The target was a bacterial cupin domain, with this sequence: MILNNKPKMLDTTIIENNWRSRGFSFELWEDPPGQIWKDFRHETDELFMLLEGEVILTVGNKTLKPAIGEEVLIPAGVDHTVQTSSTTGSRWYYGYKIRR

Its site lay mostly on β-strands, where aromatic side chains sat among charged ones, with helix and loop residues completing the surface. The binder was a 124-residue nanobody (VHH), which started as: QVQLQESGGGLVQPGSSLRLSCAASGFTFSLSRMHWVRQAPGKGPEWVSSISASGDTTNYATSVKGRFSISRDNPSKTLYLQMNSLRPEDSAVYYCARPPPYPSPDDLLGSQYRGQGTQVTVSS

Co-folded model of the target and the binder:
């Protein structure tokens, strides 16, 4: 029995509290296989974290394959694309910097 | 699959109040931002209000600010819009919606993310 080799579970409450304490909103989105959110841009910083599935994330001229649980900052004003695998869906957290 | 069902509309007199409800299923409601959008006959859709997943952040269109109040009850997967001091210009079909993370201004009534609507009519 290999109990100590399990991947770390993502704790939604811990992640939410962390993002909110840093001034970000916190929401979940789910995409079907093959979904593409192409060439978006917004005026505030965005945090992104993959929870399940596979995503190719383009931020400006950089292409990333985030690991599950890896936080990615998408800077204000930078074009980005979120592309979910054609064979699986994805679940991911996103948050926008809340203005004062 | 996302399912949203609005209720609570009706025919009322100016100055009246109504409370709209929206029952949600098929997605993680407690972690989803929600909107109310309305559409009057012959007019384009108009965003009315938004509420964060936690309920801590709300926003309102200028036309309804101070009169309408958005709220949610996450355990029951229900979104609400309290509408006070209703005016004839508030007459519309009201939709609740789960906006995608990257909404387009022209996509307020994308049918895959909203319900069938509930009619509010304020007769003068």

Every structure and binding effect described here was predicted by computation, not measured. Numbering runs sequentially along each chain and follows no antibody scheme.

At the start, the binder's CDR1 lay along target L28, which met binder T28 and L31, while binder R33 formed a salt bridge with target E27. In CDR2, A53 also met target E27, and D56 paired with target R20. In CDR3, R98 paired with target E30, and P100, P101 and Y113 rested on target W29. Binder Y102 sat among target W37, F40, H42, E46, H80, V82 and W92.

Step 1 swapped T57→I in CDR2 and S104→R in CDR3, and the design ranked higher. Neither old residue had held a steady contact. Now I57 lay against target I98 and R104 against target F40. Both longer side chains probably covered nonpolar surface that had been out of reach, though neither could be credited alone. Both swaps were carried forward into the running best.

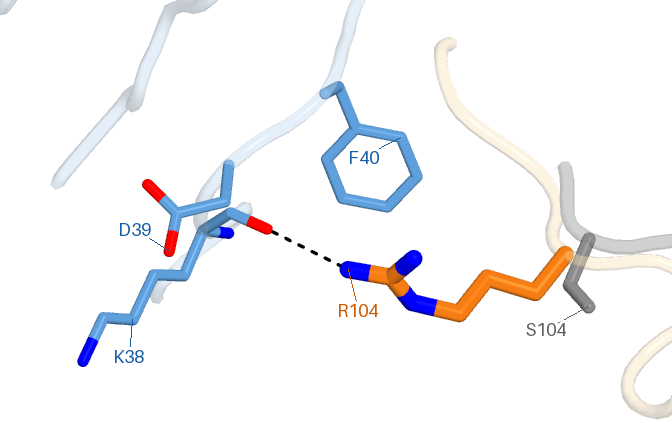
Binder S104→R beside target K38, D39 and F40, with the old side chain gray, the new one orange and target residues blue. Here and below, any dashes link polar atoms that lie close in one sampled model; a bond that most other predictions lack is treated as absent in the text.

Step 2 tried S52→A and D56→L in CDR2, a pair predicted to impair binding. Position 52 only grazed target E27 either way. L56 lost the salt bridge to target R20 and found no other partner, and the running best's hydrogen bond from S54 to that arginine also disappeared. Leucine offers a positive charge nothing to pair with, which plausibly explained the drop.

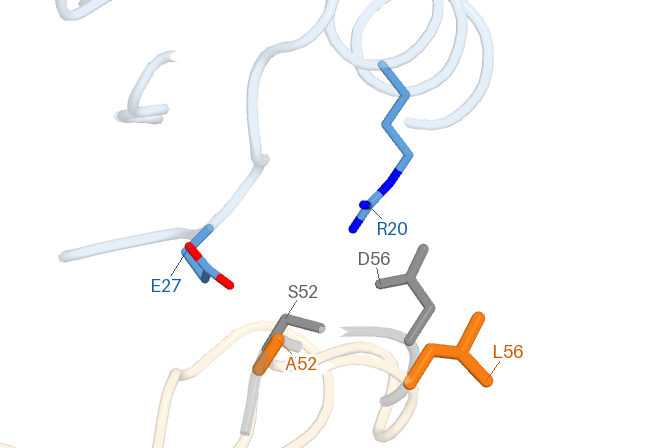
Binder D56→L and S52→A with target R20 and E27.

Step 3 combined A53→K in CDR2 with Y113→F in CDR3 and ranked lower. K53 traded alanine's packing and backbone hydrogen bond with target E27 for a salt bridge to target E16. F113 kept target W29 and, along with P101, reached target W37, while T28 gained hydrogen bonds to target E30. However, L31 lost its backbone pairing with target L28 and its contact with target F26, and S54 let go of target R20. The gains apparently did not repay that disruption.

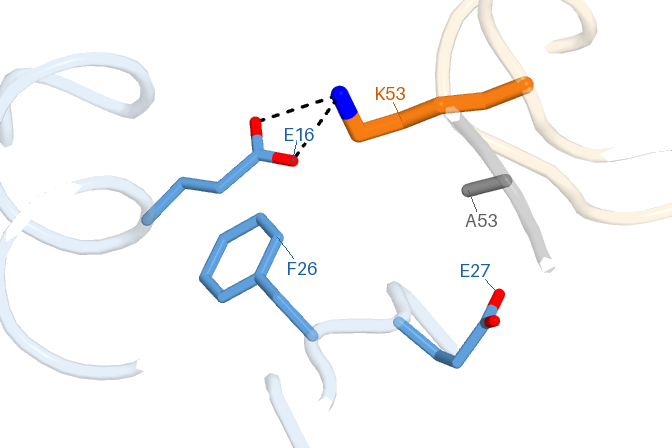
Binder A53→K with target E16, F26 and E27.

In step 4, P101→V and R104→W in CDR3 ranked far worse. P101 had nestled against target W29, W92 and Y94, with its backbone hydrogen-bonded to target Y96, and R104 had covered target F40. The variant could not be placed reliably, so its contacts were unknown. Losing proline's rigid ring may have loosened the loop, though the bulky tryptophan could also have interfered.

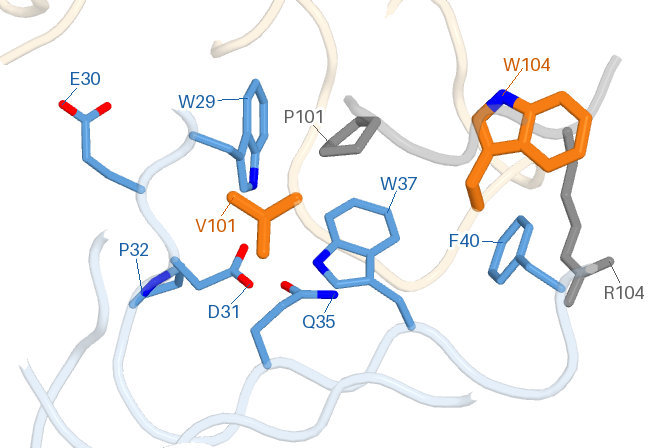
Binder P101→V and R104→W, overlaid on the earlier pose, with target W29, W37 and F40.

Step 5 made D56→E in CDR2 with P101→A and Y102→R in CDR3, and was predicted to bind much more weakly. No dependable arrangement emerged. Glutamate kept the charge that had paired with target R20, so suspicion fell more on CDR3, where two rings that had fitted against aromatic target residues gave way to a methyl group and a flexible cation.

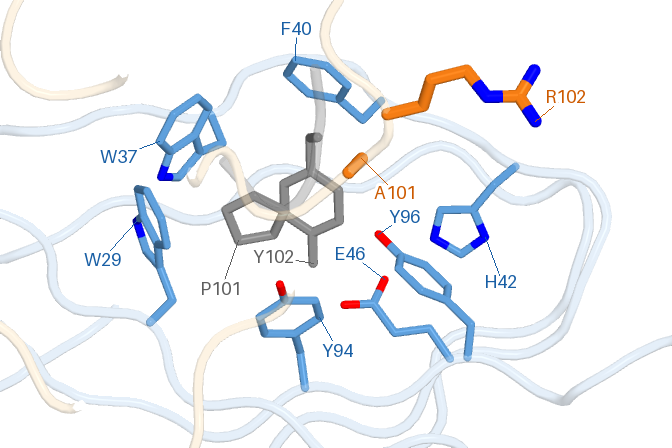
Binder Y102→R and P101→A, overlaid on the earlier pose, with target W29, W37, F40 and E46.

Step 6, P99→E and P103→A in CDR3, ranked far lower. P99 had only brushed target W29 and Y94, and P103 target F40, yet the variant had no trustworthy placement. Such faint contacts did not explain the result. The prolines may have shaped the loop, or glutamate may have been unwelcome near the aromatic rings.

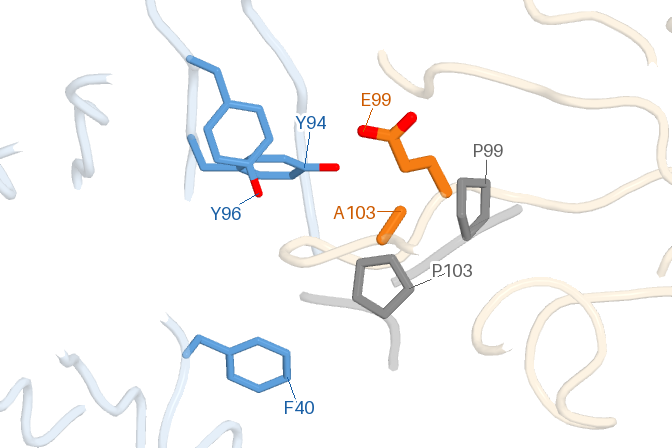
Binder P99→E and P103→A with target F40, Y94 and Y96.

Step 7 brought I57→W in CDR2 together with P103→V and R104→V in CDR3, leaving the design less likely to bind, by the model. W57 hardly reached target I98, and V104 only skimmed target F40, as position 103 did before and after. Binder R33 gained a hydrogen bond to target S25, but both contacts acquired in step 1 had faded, the likeliest reason for the decline.

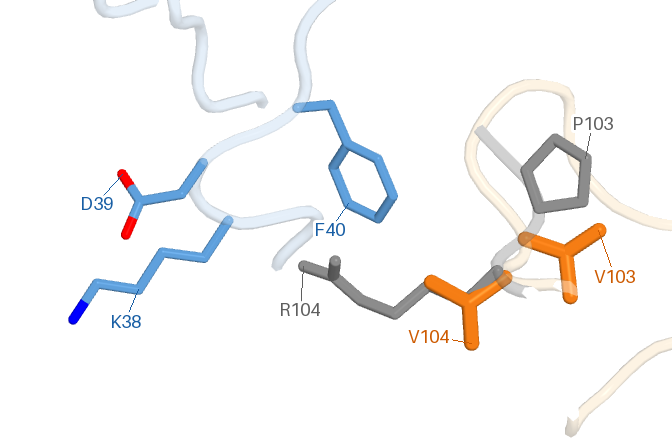
Binder R104→V and P103→V with target K38, D39 and F40.

Step 8 swapped D56→Y in CDR2 and R98→I in CDR3, which was predicted to impair binding severely. I98 still lay on target W29 but could supply neither arginine's salt bridge to target E30 nor its hydrogen bond to the target L28 backbone. Y56 lost target R20. Elsewhere, T28 left target L28 and P101 gained target W37. Removing charge pairs from both loops probably outweighed the extra packing.

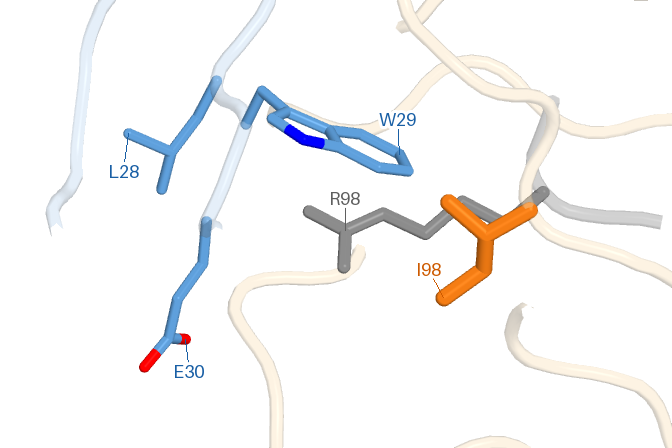
Binder R98→I with target L28, W29 and E30.

With Y102→M and R104→M in CDR3, step 9 ranked far worse. Y102 had filled a largely aromatic pocket and hydrogen-bonded to target E46, whereas M102 touched only target F40. M104 had no steady partner, and R98 lost its bond to the target L28 backbone, although P103 gained target H42. Methionine, with neither ring nor hydroxyl, seemed a poor match for the pocket.

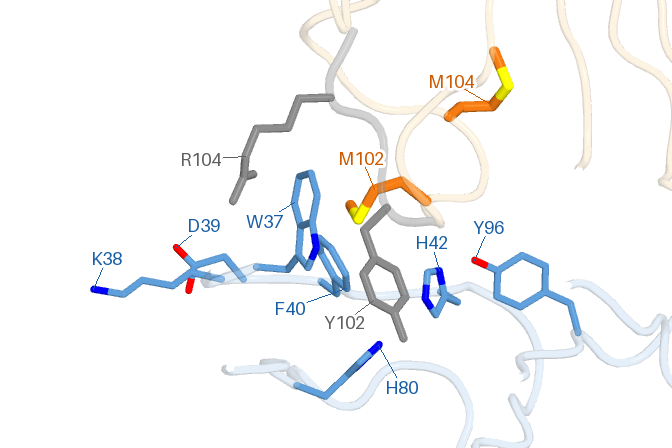
Binder Y102→M and R104→M with target W37, F40, H42 and H80.

Step 10 paired T28→H in CDR1 with Y102→W in CDR3 and was predicted to bind more weakly. H28 kept target L28 and added a hydrogen bond to target R91. W102 packed against and hydrogen-bonded to target H42 and Y96 but abandoned the rest of the pocket, and R98 lost its polar links to target L28 and E30. The larger ring probably could not sit where tyrosine had, and shifted the loop.

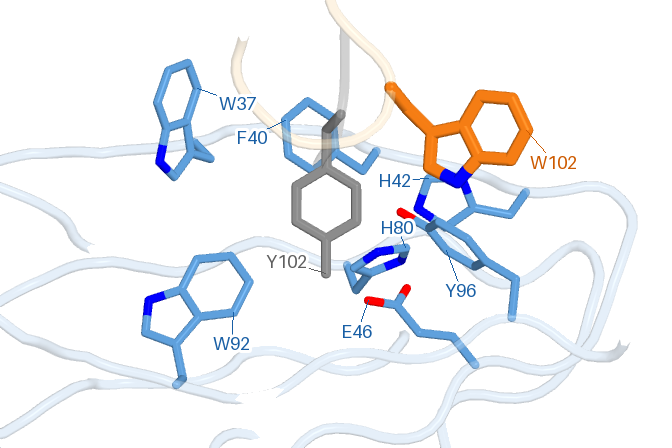
Binder Y102→W with target W37, H42, E46 and Y96.

Step 11 introduced L31→K in CDR1 and Y102→R in CDR3, and the variant ranked far lower. Its position on the target was unresolved. L31 had lain against target T12, F26 and L28, so both swaps put a positive charge where an uncharged side chain had been packed. The cost of stripping water from those charges was a plausible cause.

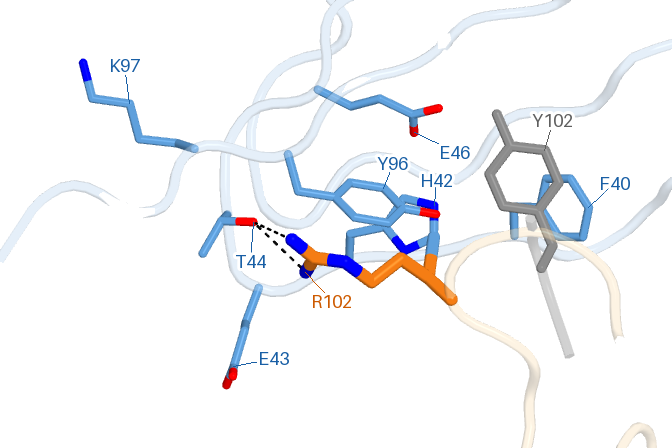
Binder Y102→R with target F40, H42, E46 and Y96.

In step 12, L31→Y in CDR1 and D56→Y in CDR2 made binding much less likely, by the model. Y31 retained leucine's partners, including the backbone hydrogen bond with target L28, while Y56 lost the salt bridge to target R20. That was the only evident loss, but the fall exceeded step 2's, where the same bridge broke. Tyrosine's bulk at either position may have added a cost that the contacts did not show.

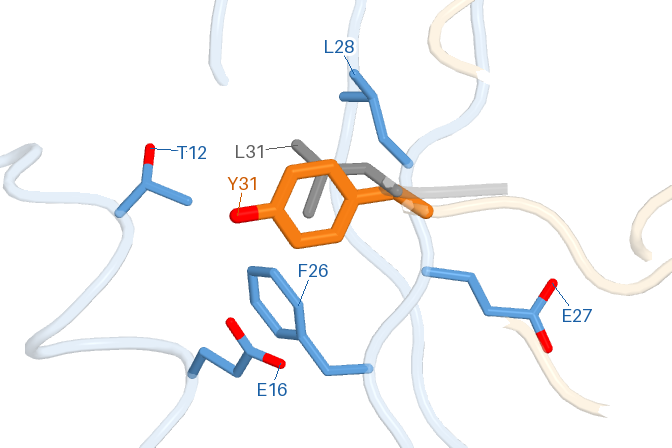
Binder L31→Y with target T12, F26 and L28.

Step 13 tried A53→Y in CDR2 and P99→W in CDR3 and ranked far worse. A53 had sat directly against target E27, and P99 at the fringe of target W29 and Y94. With no credible complex to inspect, crowding by the large rings was only an inference, though it agreed with the disruption that accompanied K53.

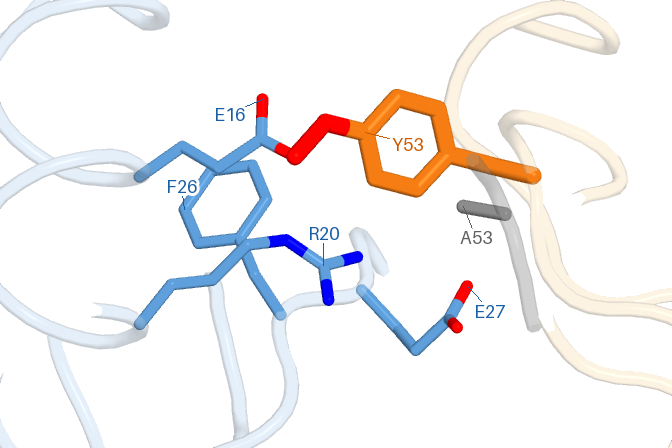
Binder A53→Y with target E16, R20, F26 and E27.

For step 14, T28→V in CDR1 and P101→D in CDR3, much weaker binding was predicted. The binder found no settled position. Valine is close to threonine in size and might still have suited target L28. Aspartate looked the harsher change, bringing a charge to where proline had met the rings of target W29, W92 and Y94.

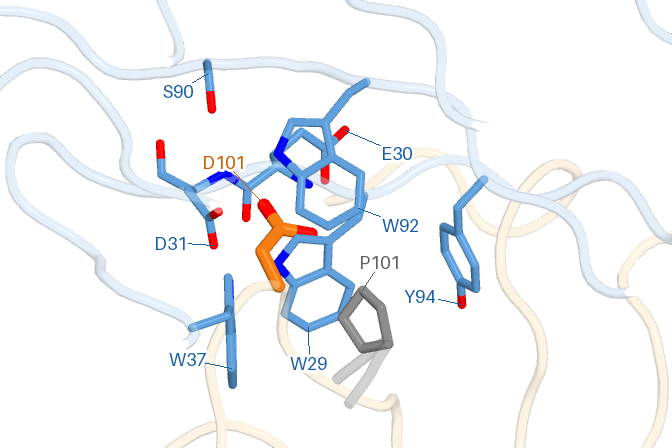
Binder P101→D, overlaid on the earlier pose, with target W29, W92 and Y94.

Step 15 made R33→K in CDR1 and P99→E in CDR3, and ranked far lower. In the running best, R33 had leaned on target E27, but the variant's contacts were too uncertain to read. Lysine preserved the charge, and E99 had also appeared in step 6, which pointed toward the glutamate without isolating it.

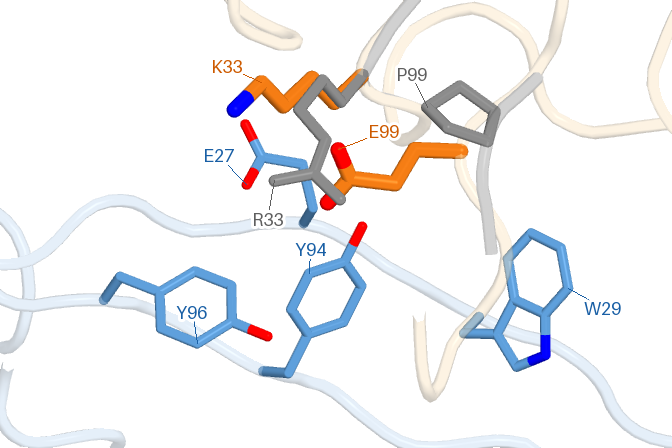
Binder R33→K and P99→E, overlaid on the earlier pose, with target E27, W29, Y94 and Y96.

Step 16 combined S32→L and R33→E in CDR1 with R104→K in CDR3, and was predicted to impair binding greatly. No reliable complex resulted. S32 had made only glancing contact with target E27 and L28, and K104 kept the charge of the arginine beside target F40. E33, however, would have faced target E27 with a like charge, making repulsion a reasonable guess.

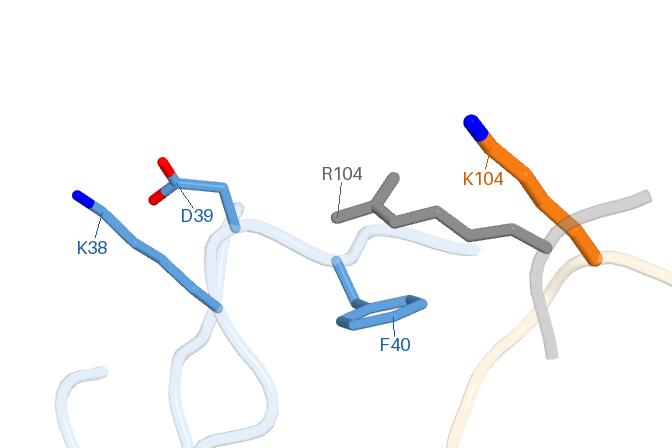
Binder R104→K, overlaid on the earlier pose, with target K38, D39 and F40.

In step 17, S54→D in CDR2 with Y102→I and Y113→V in CDR3 ranked far worse. The old residues had engaged target R20, the pocket around target E46, and target W29, respectively. The new ones could not be located with confidence. Short, branched side chains probably could not replace the broad faces of the tyrosines, and aspartate's share remained unknown.

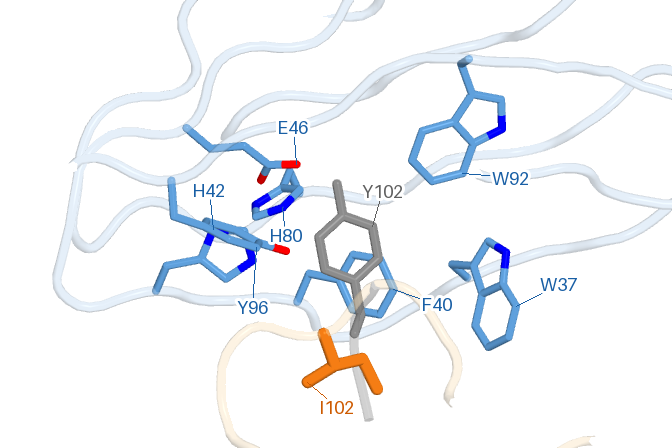
Binder Y102→I with target W37, F40, E46 and W92.

Step 18 swapped Y102→L and R104→G in CDR3, giving a design predicted to bind far more weakly. L102 retained only target F40, and G104 held nothing steadily. P103 picked up target H42 and Y96, but P100 left target W29 and R98 lost its bond to the target L28 backbone. As with methionine, hydrophobicity alone appeared insufficient at position 102, and glycine may have slackened the loop.

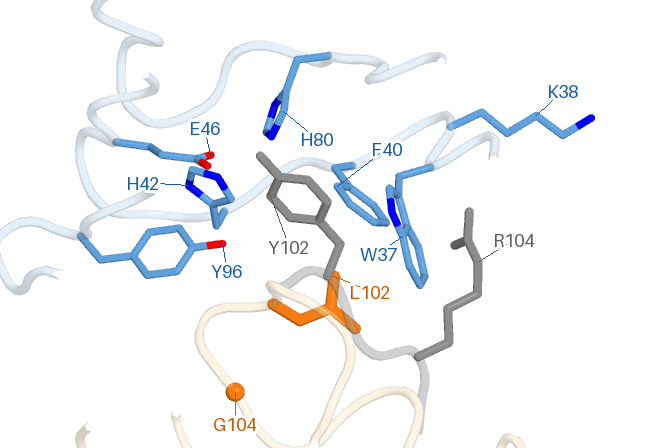
Binder Y102→L and R104→G with target W37, F40, H42 and E46.

Step 19 made T28→I in CDR1 with P99→L and P103→Y in CDR3, and ranked higher, becoming the running best. I28 stayed against target L28, L99 only brushed target W29, and Y103 only brushed target F40, while Y102 lost target H42. These contacts did not explain the gain, although isoleucine may have been a better nonpolar partner for the target leucine. Evidently neither proline was indispensable, so the earlier losses more likely reflected the particular replacements or their companion swaps.

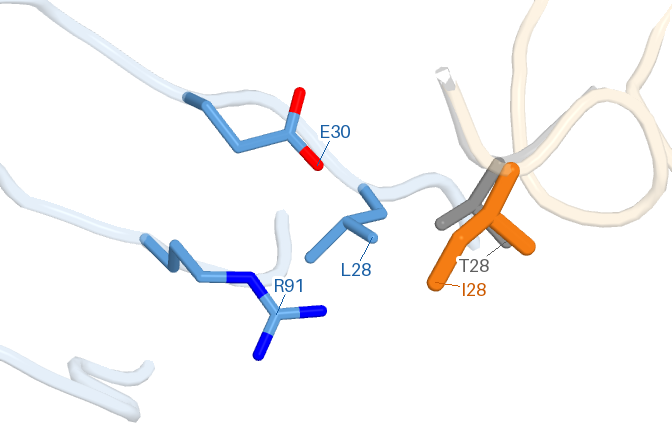
Binder T28→I with target L28, E30 and R91.

The overall best design carried T28→I, T57→I, P99→L, P103→Y and S104→R. It ranked far higher than the start and had a confidently predicted interface. Its sequence was: QVQLQESGGGLVQPGSSLRLSCAASGFIFSLSRMHWVRQAPGKGPEWVSSISASGDITNYATSVKGRFSISRDNPSKTLYLQMNSLRPEDSAVYYCARLPPYYRPDDLLGSQYRGQGTQVTVSS

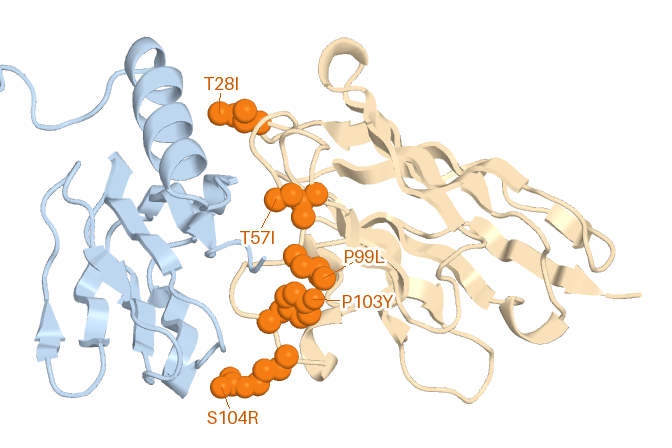
The whole final complex, with the target pale blue, the binder pale orange and side chains that differ from the start as orange spheres.

The predictions favored a binder whose CDR3 fitted the target's aromatic surface, though swaps always came in groups and each positional preference was an inference. Tyrosine suited binder position 102, with its ring among target W37, F40, H80, V82 and W92 and a hydrogen bond to target E46. Proline suited position 101, against target W29, W92 and Y94. Every variant that replaced either ranked lower. Binder P100 and Y113 added cover on target W29, and in the final design R104 lay on target F40 while hydrogen-bonding to the backbone of target K38 and D39.

Around that core, the predictions favored complementary charges: binder R33 for target E27, binder R98 for target E30, and binder D56, supported by S54, for target R20. They also favored aliphatic side chains at binder positions 28, 31 and 57, and a small residue at 53, while accepting leucine at 99 and tyrosine at 103. The changes to avoid, by the model, were breaking those charge pairs, enlarging position 53, putting charge at 31, 99, 101 or 102, and trading the pocket tyrosine for something merely larger or more hydrophobic.